# Mutating a minibinder against an Ekhidna response regulator

The target was a response regulator from Ekhidna sp., or possibly one domain of it.

Target sequence: MKLFTIDDDELIHKLYGLYLNDLMSGYRMESFFNGYDAIKYFEDHHSDGFDLPDLIILDINMPIMDGVEFLHQFNTIAPLLSKVPSIFIVTSCLLEEDYLRNLNYVTGVFNKPILKNTLKDMIFNQMQYD

Starting binder: SIKEKIKELSKFIKDTIKKALDKVKNGEKDLKEKINKAQDKLEDIKKELIKDIDSFDPEVLELYLKAKIAFYDLLKFFKKKEDKKKQ

Predicted structure:
Amino acid sequence: MKLFTIDDDELIHKLYGLYLNDLMSGYRMESFFNGYDAIKYFEDHHSDGFDLPDLIILDINMPIMDGVEFLHQFNTIAPLLSKVPSIFIVTSCLLEEDYLRNLNYVTGVFNKPILKNTLKDMIFNQMQYD
Amino acid sequence: SIKEKIKELSKFIKDTIKKALDKVKNGEKDLKEKINKAQDKLEDIKKELIKDIDSFDPEVLELYLKAKIAFYDLLKFFKKKEDKKKQ
Repeated sequence: MKLFTIDDDELIHKLYGLYLNDLMSGYRMESFFNGYDAIKYFEDHHSDGFDLPDLIILDINMPIMDGVEFLHQFNTIAPLLSKVPSIFIVTSCLLEEDYLRNLNYVTGVFNKPILKNTLKDMIFNQMQYD
Repeated sequence: SIKEKIKELSKFIKDTIKKALDKVKNGEKDLKEKINKAQDKLEDIKKELIKDIDSFDPEVLELYLKAKIAFYDLLKFFKKKEDKKKQ
């Protein structure tokens, strides 16, 4: 399983890594600190499924390119991908939850902070489709 | 300890919000100063955590994240209070 974590805070990426090390082995995680760097990655690596994620954990509030802007750009890239990830939005404010849940390619919306059990549910529910 | 610093900051932020809602002890200057103090402490905690990131367990990082969210709640409250004052 390959996961992208997109969040401007280095400490949140470390927390996710600690949780994943306890939950599973053999995962690959790539961390992006803004939406622009993540979009750039997809533009450069859209054809090889090994380089593409199965799951994205996306923060909304980021500098340079926020999570909503990332999703708008992702809409134009997604048809070109050989594999389309599941995207989970994390937010500290659920006032916009219905809007966020209706965005294309969004699998779910969660309140920040994401704790270990929530991360476990994201991963293992994703794996139940076979 | 860093854990105690984070808990003290979270309490300070939550108390600041509560006092501002009650309108008992906070003027705009006092609230702004408390926001700046909380911001400085949060930045200091982040720097300390980053310097020694492999030595902290998930509980410490979870506490930091909760303090960060509480701080953004305080900023949001302050902006709403400023907007109402202009009316």

All structures and effects on binding were computed predictions, not measurements.

Mutant 1. Introduced into the starting binder, which served as the first reference, F56→K and E62→I produced no net change in predicted binding. Binder position 56, in a loop, only grazed target L18 with either side chain. On helix 3, E62 had lain against target L15, Y19 and L115 and hydrogen-bonded to the tyrosine, whereas isoleucine kept only L15. New contacts elsewhere, including a backbone hydrogen bond between binder I53 and target K14, may have compensated. Neither mutation was kept.

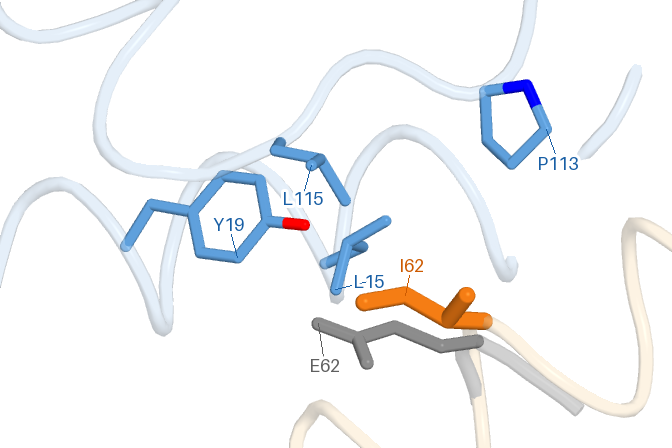
E62→I, with the old side chain in gray, the new one in orange, and target L15, Y19, P113 and L115 in blue. Only one of the repeated predictions is pictured each time, with dashes for its possible hydrogen bonds; the discussion ignores those that don't recur across predictions.

Mutant 2. K46→R, P58→M and L61→V seemed to hurt predicted binding and were dropped. Position 46, on binder helix 2, stayed at the fringe of the interface. On helix 3, methionine extended the proline's contact with target L18 to Y19 and D22, while valine kept target L15 but traded K14 for L11. Valine is shorter than leucine and less suited to a helix, which may have outweighed the extra reach at 58.

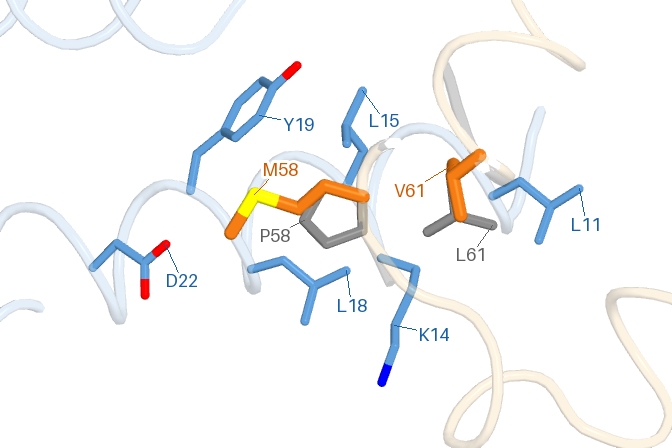
P58→M and L61→V beside target L11, K14, L15, L18, Y19 and D22.

Mutant 3. When P58→Q, E62→D and L65→N were modeled, the complex was about as stable as before, so the reference stood. The binder shifted on the target, and position 58 moved from target L18 to L115. The shorter aspartate lost the glutamate's packing and its hydrogen bond to target Y19. Asparagine left target I12 but stayed against P113 and hydrogen-bonded to the K112 backbone. Losses and gains apparently balanced.

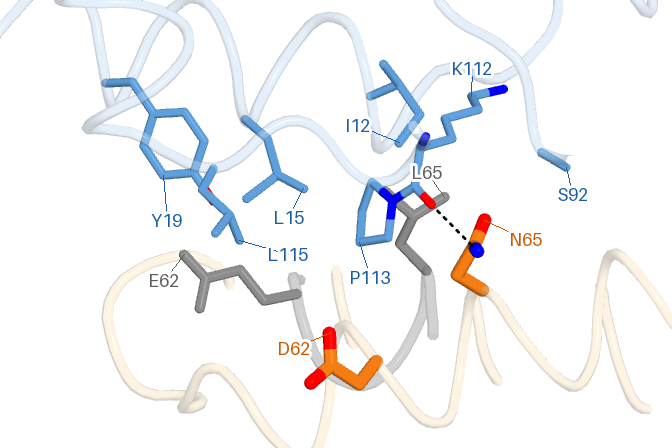
L65→N and E62→D with target I12, L15, Y19, K112, P113 and L115.

Mutant 4. In the reference, I53→A and L65→M made no net difference to predicted binding and were not retained. Alanine in the binder loop barely reached target L11 and K14, where isoleucine had rested. Methionine preserved the leucine's contacts with target I12 and P113 and added L11, perhaps replacing some of the lost hydrophobic packing.

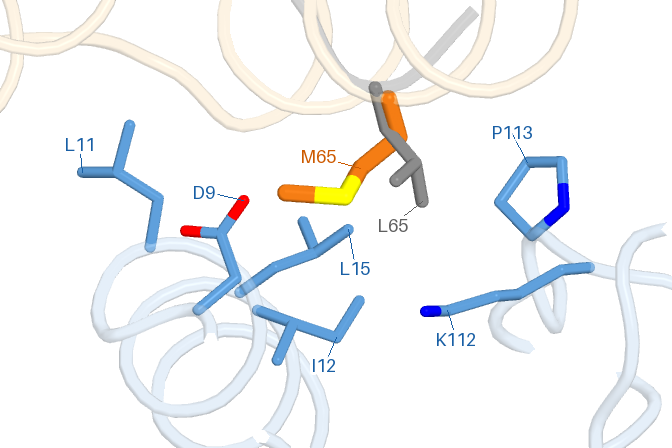
L65→M among target L11, I12, L15 and P113.

Mutant 5. L49→Q, Y64→F and L65→E appeared to weaken predicted binding and were discarded. The mutant could not be placed reliably on the target, so only the old contacts offered clues. Binder L49 had touched target L11, L65 had sat against target I12 and P113, and Y64 had hydrogen-bonded to target D9. Making both leucines polar and removing the tyrosine hydroxyl were each plausible costs.

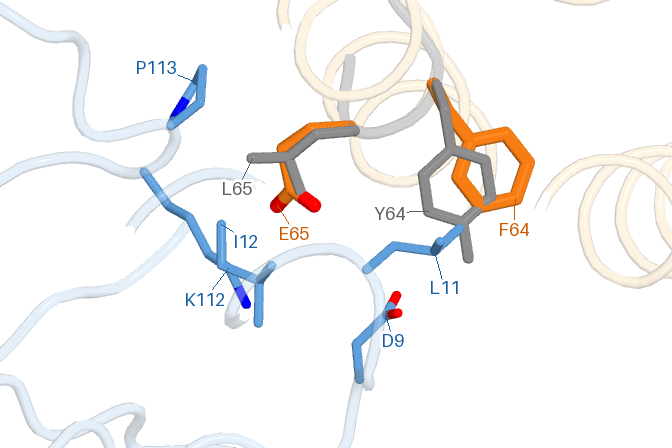
L65→E and Y64→F laid onto the reference's pose, near target D9, L11, I12 and P113.

Mutant 6. Modeling L49→F, L61→M and Y64→I greatly destabilized the predicted complex, and the reference stayed. No dependable binding arrangement emerged. In the reference, these binder positions had covered target D9, L11, K14 and L15. All three replacements were hydrophobic, which suggested that greasiness was not enough without a fitting shape or the tyrosine's hydrogen bond.

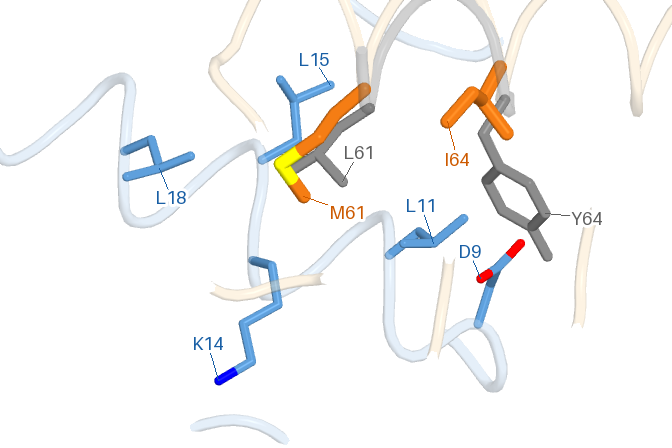
L61→M and Y64→I with target D9, L11, K14, L15 and L18.

Mutant 7. Placed in the reference, L49→F and Y64→I produced a large loss in predicted binding and were set aside. The binder's placement was again uncertain, so the previous loss had not required L61→M. Phenylalanine may have crowded target L11, and isoleucine could not hydrogen-bond to target D9 as tyrosine had, but the two effects were not separated.

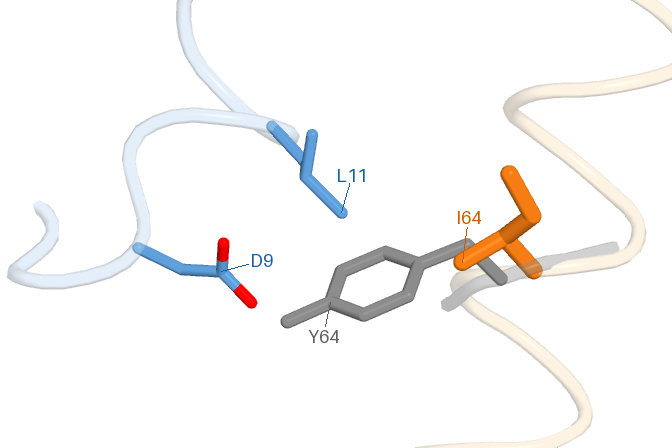
Y64→I next to target D9 and L11.

Mutant 8. L65→A and K76→H seemed to help predicted binding greatly, and this mutant became the reference. Leucine had pressed against target I12 and P113, whereas alanine only skimmed them and L15. Farther along helix 3, position 76 lost its faint contact with target C93, and on helix 2, binder K46 settled against target L11. These contacts did not explain so large a gain. A small side chain at 65 may have let the helix seat more comfortably, but neither mutation was tried alone.

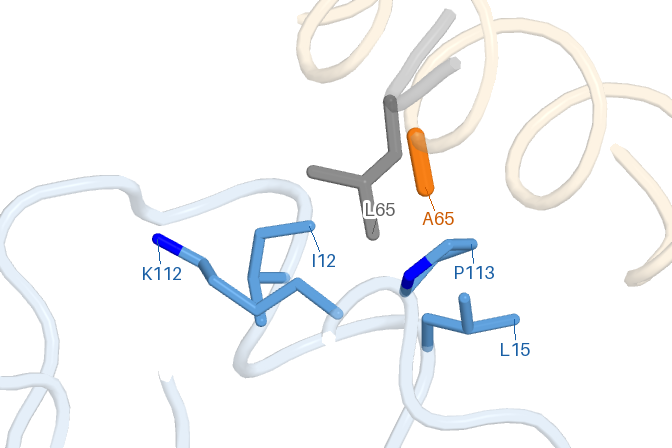
L65→A facing target I12, L15, K112 and P113.

Mutant 9. When K46→Q, P58→I and I69→T were modeled, the complex was stabilized, and all three were carried forward. Position 46 still met target L11, and position 69 still met target K112 and P113. The visible difference was at 58, where isoleucine reached target Y19 as well as L18. Covering more of that hydrophobic patch was a reasonable explanation, although the other mutations could have contributed.

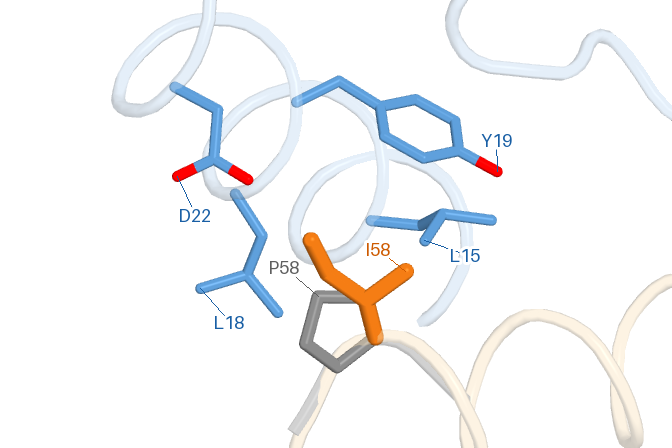
P58→I beside target L15, L18, Y19 and D22.

Mutant 10. Added to the new reference, T16→S, I50→K, K66→I and D73→Q left predicted binding about the same and were not kept. Position 16, on binder helix 1, made no lasting target contact, while 66 and 73 continued to brush target P113 and S92, respectively. Lysine at 50 held on to target L11 and added E10, so its long carbon chain probably stood in for isoleucine.

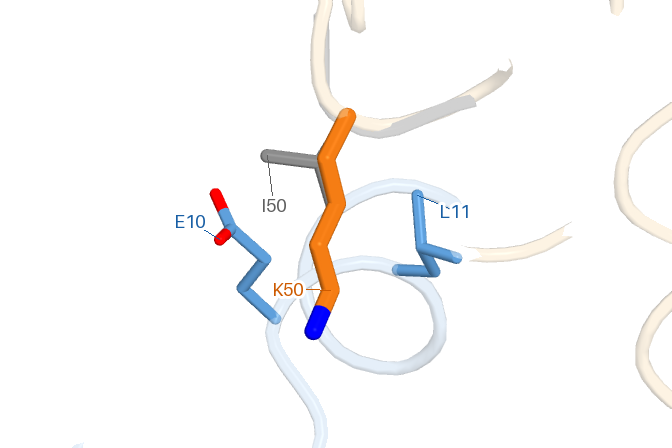
I50→K with target E10 and L11.

Mutant 11. D54→E and L61→I seemed to impair predicted binding, so the reference was unchanged. Either acid at binder loop position 54 formed a salt bridge with target K14. Isoleucine at 61 kept target L15 but exchanged K14 for L11, as valine had in mutant 2. With the salt bridge intact, branching close to the backbone at 61 was the likelier problem.

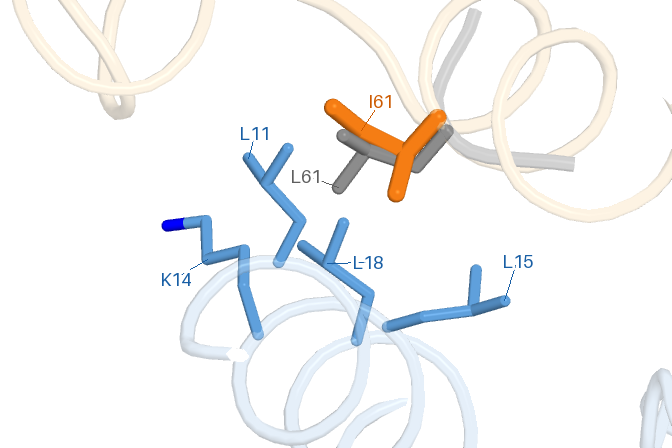
L61→I among target L11, K14, L15 and L18.

Mutant 12. With D54→S and E62→G, the modeled complex was destabilized, and both were dropped. Serine could not sustain the salt bridge to target K14. Glycine gave up the packing against target L15, Y19 and L115, along with the hydrogen bond to Y19. Two polar links thus vanished together, and glycine may also have loosened helix 3.

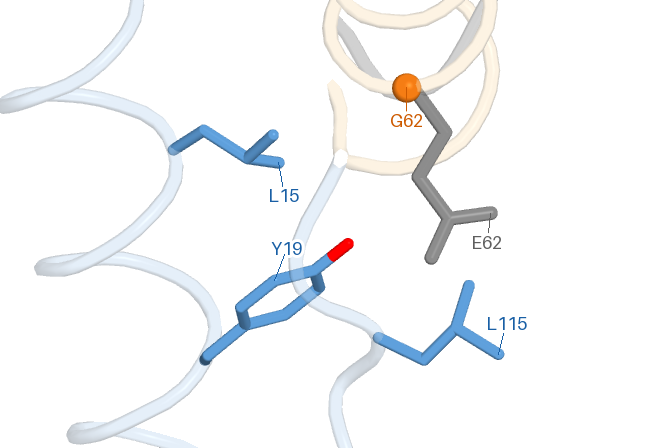
E62→G opposite target L15, Y19 and L115.

Mutant 13. Introducing I50→F, E62→I and A65→G produced a large drop in predicted binding, and none was retained. Phenylalanine kept target L11 and added E10, isoleucine lost target Y19 and L115, and glycine, like alanine, made only glancing contacts. Because E62→I had been tolerated in mutant 1, albeit in a different background, suspicion fell partly on glycine, which supports a helix far less well than alanine.

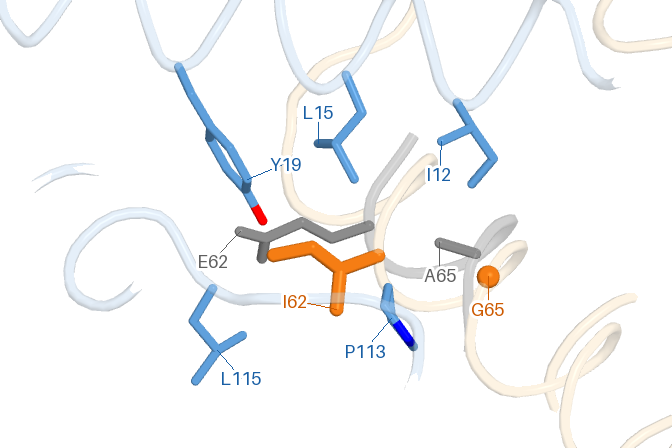
E62→I and A65→G with target I12, L15, Y19, P113 and L115.

Mutant 14. D54→K, L61→V, A65→V and D73→Y appeared to hurt predicted binding and were discarded. Lysine removed the salt bridge to target K14 and put a like charge nearby. Valine at 61 kept target K14 and L15, and tyrosine at 73 hardly reached target S92. Valine at 65 packed against target I12, L15 and P113 more fully than alanine had, so added contact was no guarantee of a better design.

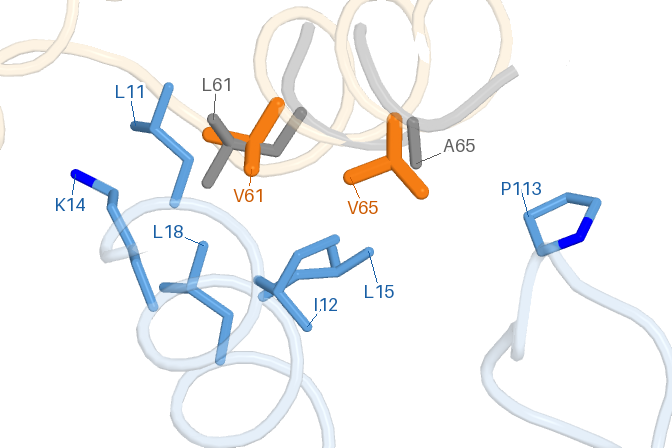
L61→V and A65→V near target I12, K14, L15 and P113.

Mutant 15. When L61→I, K66→A, T69→I and K80→E were modeled, the complex was strongly destabilized, and the reference stood. Isoleucine at 61 again swapped target K14 for L11, while isoleucine at 69 added target S92. Positions 66 and 80 lost light contacts with target P113 and L95, respectively. The recurrence of L61→I made it a suspect, but these modest changes did not account for the size of the loss.

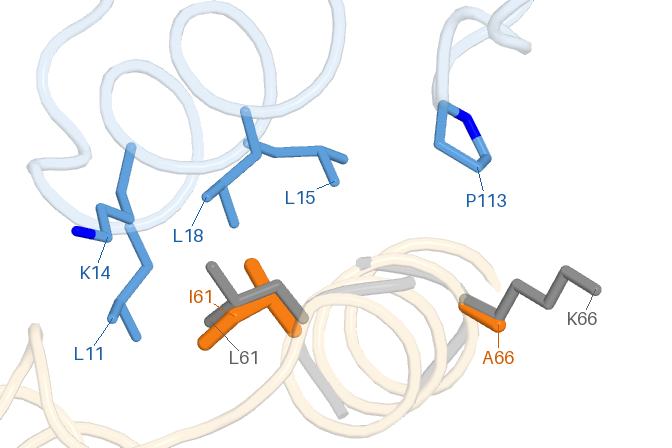
L61→I and K66→A with target L11, K14, L15, L18 and P113.

Mutant 16. In the reference, D54→E, L61→E and Y64→E caused a large loss of predicted binding and were dropped. The prediction gave no trustworthy placement. Binder L61 and Y64 had covered target L15 and L11, respectively, and Y64 had hydrogen-bonded to target D9. Glutamates there would probably have buried charge against the leucines and repelled the aspartate.

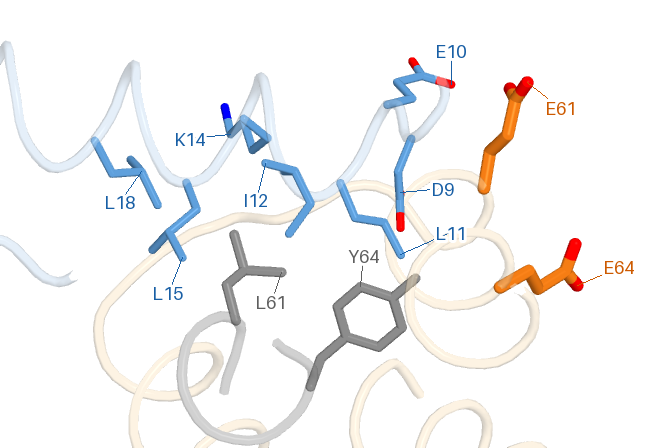
L61→E and Y64→E laid onto the reference's pose, near target D9, L11, K14 and L15.

Mutant 17. I50→L, L61→V and E62→S seemed to hurt predicted binding badly and were not kept. Leucine at 50 retained target L11 and added E10. Valine, however, packed only against target L15, and serine lost the glutamate's packing and its hydrogen bond to target Y19. Shortening both neighbors probably left this patch poorly covered, despite a new hydrogen bond from binder T69 to the backbone of target K112.

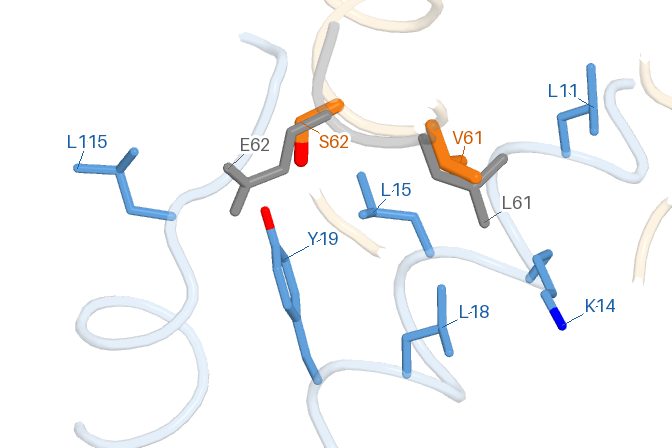
L61→V and E62→S beside target K14, L15, Y19 and L115.

Mutant 18. Modeling L49→M, I50→N, Y72→E and D73→Q stabilized the predicted complex, and this mutant became the reference. Positions 49 and 50 both stayed against target L11. Where tyrosine had only grazed target S92, E72 packed against it, hydrogen-bonded to it and formed a salt bridge with target K112. Binder Q73 also closed on target S92, and binder H76 on target C93. The new polar links made Y72→E the likeliest contributor, especially as D73→Q had been part of the neutral mutant 10, but no mutation was isolated.

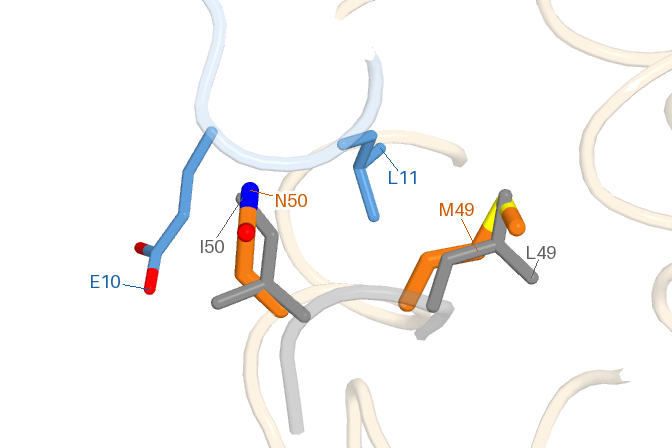
I50→N and L49→M with target E10 and L11.

Mutant 19. Introduced into that reference, Q46→W, D54→Q, K66→D and E72→P produced a large loss in predicted binding and were discarded. No reliable arrangement of the complex was found. The mutations removed the binder's acidic partners for target K14 and K112, and proline probably disrupted helix 3. Positions 46 and 66 had made only marginal contacts, and their part remained unclear.

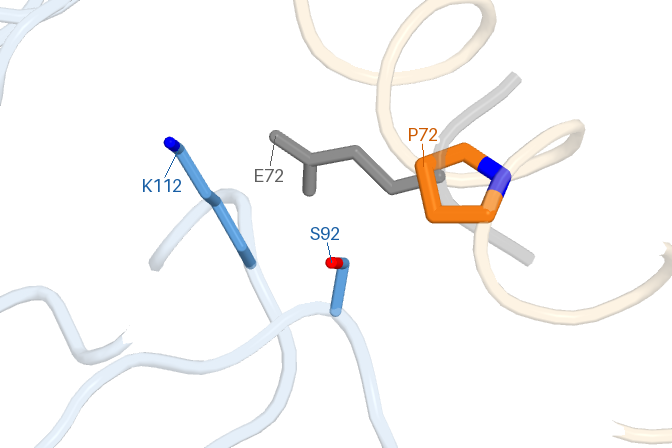
E72→P next to target S92 and K112.

The best design overall was mutant 18, which was predicted to bind far better than the starting binder. It carried K46→Q, L49→M, I50→N, P58→I, L65→A, I69→T, Y72→E, D73→Q and K76→H.

Final binder: SIKEKIKELSKFIKDTIKKALDKVKNGEKDLKEKINKAQDKLEDIQKEMNKDIDSFDIEVLELYAKAKTAFEQLLHFFKKKEDKKKQ

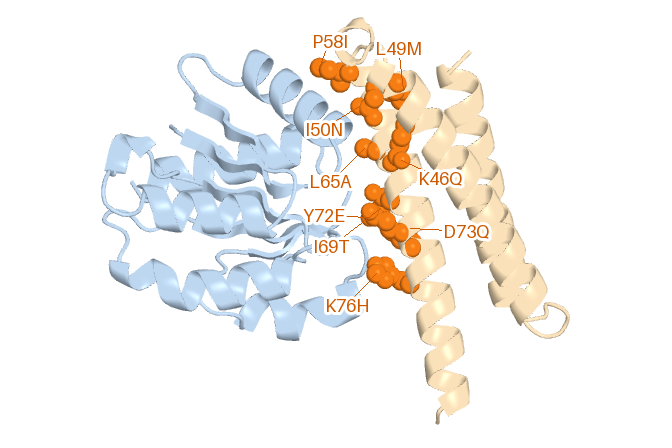
The whole final complex, with the target in pale blue, the binder in pale orange and side chains that differ from the start as orange spheres.

Against this target, the predictions favored a closely fitted hydrophobic center. Binder M49, N50 and I53 gathered around target L11, binder L61 covered target L11 and L15, and binder I58 covered target L18 and Y19. Position 50 accepted polar side chains, whereas every mutant that replaced L61 fared worse. Alanine was favored at 65, probably for being both small and helix-forming, and threonine at 69 lay against target K112 and P113.

Around that center, the predictions favored matched polar partners. Binder Y64 hydrogen-bonded to target D9, and binder K68 formed salt bridges with target D8 and D9. Acids at binder positions 54, 62 and 72 engaged target K14, Y19 and K112, respectively, although E62 had been replaceable in the starting design. Binder E72, Q73 and H76 extended the interface over target S92 and C93.

The predictions disfavored mutants that replaced Y64, put valine or isoleucine at 61, placed acids at 61, 64 or 65, removed the negative charge at 54, or introduced glycine or proline within helix 3. Because the mutations always came in groups, each of these preferences remained an inference from how the combinations fared.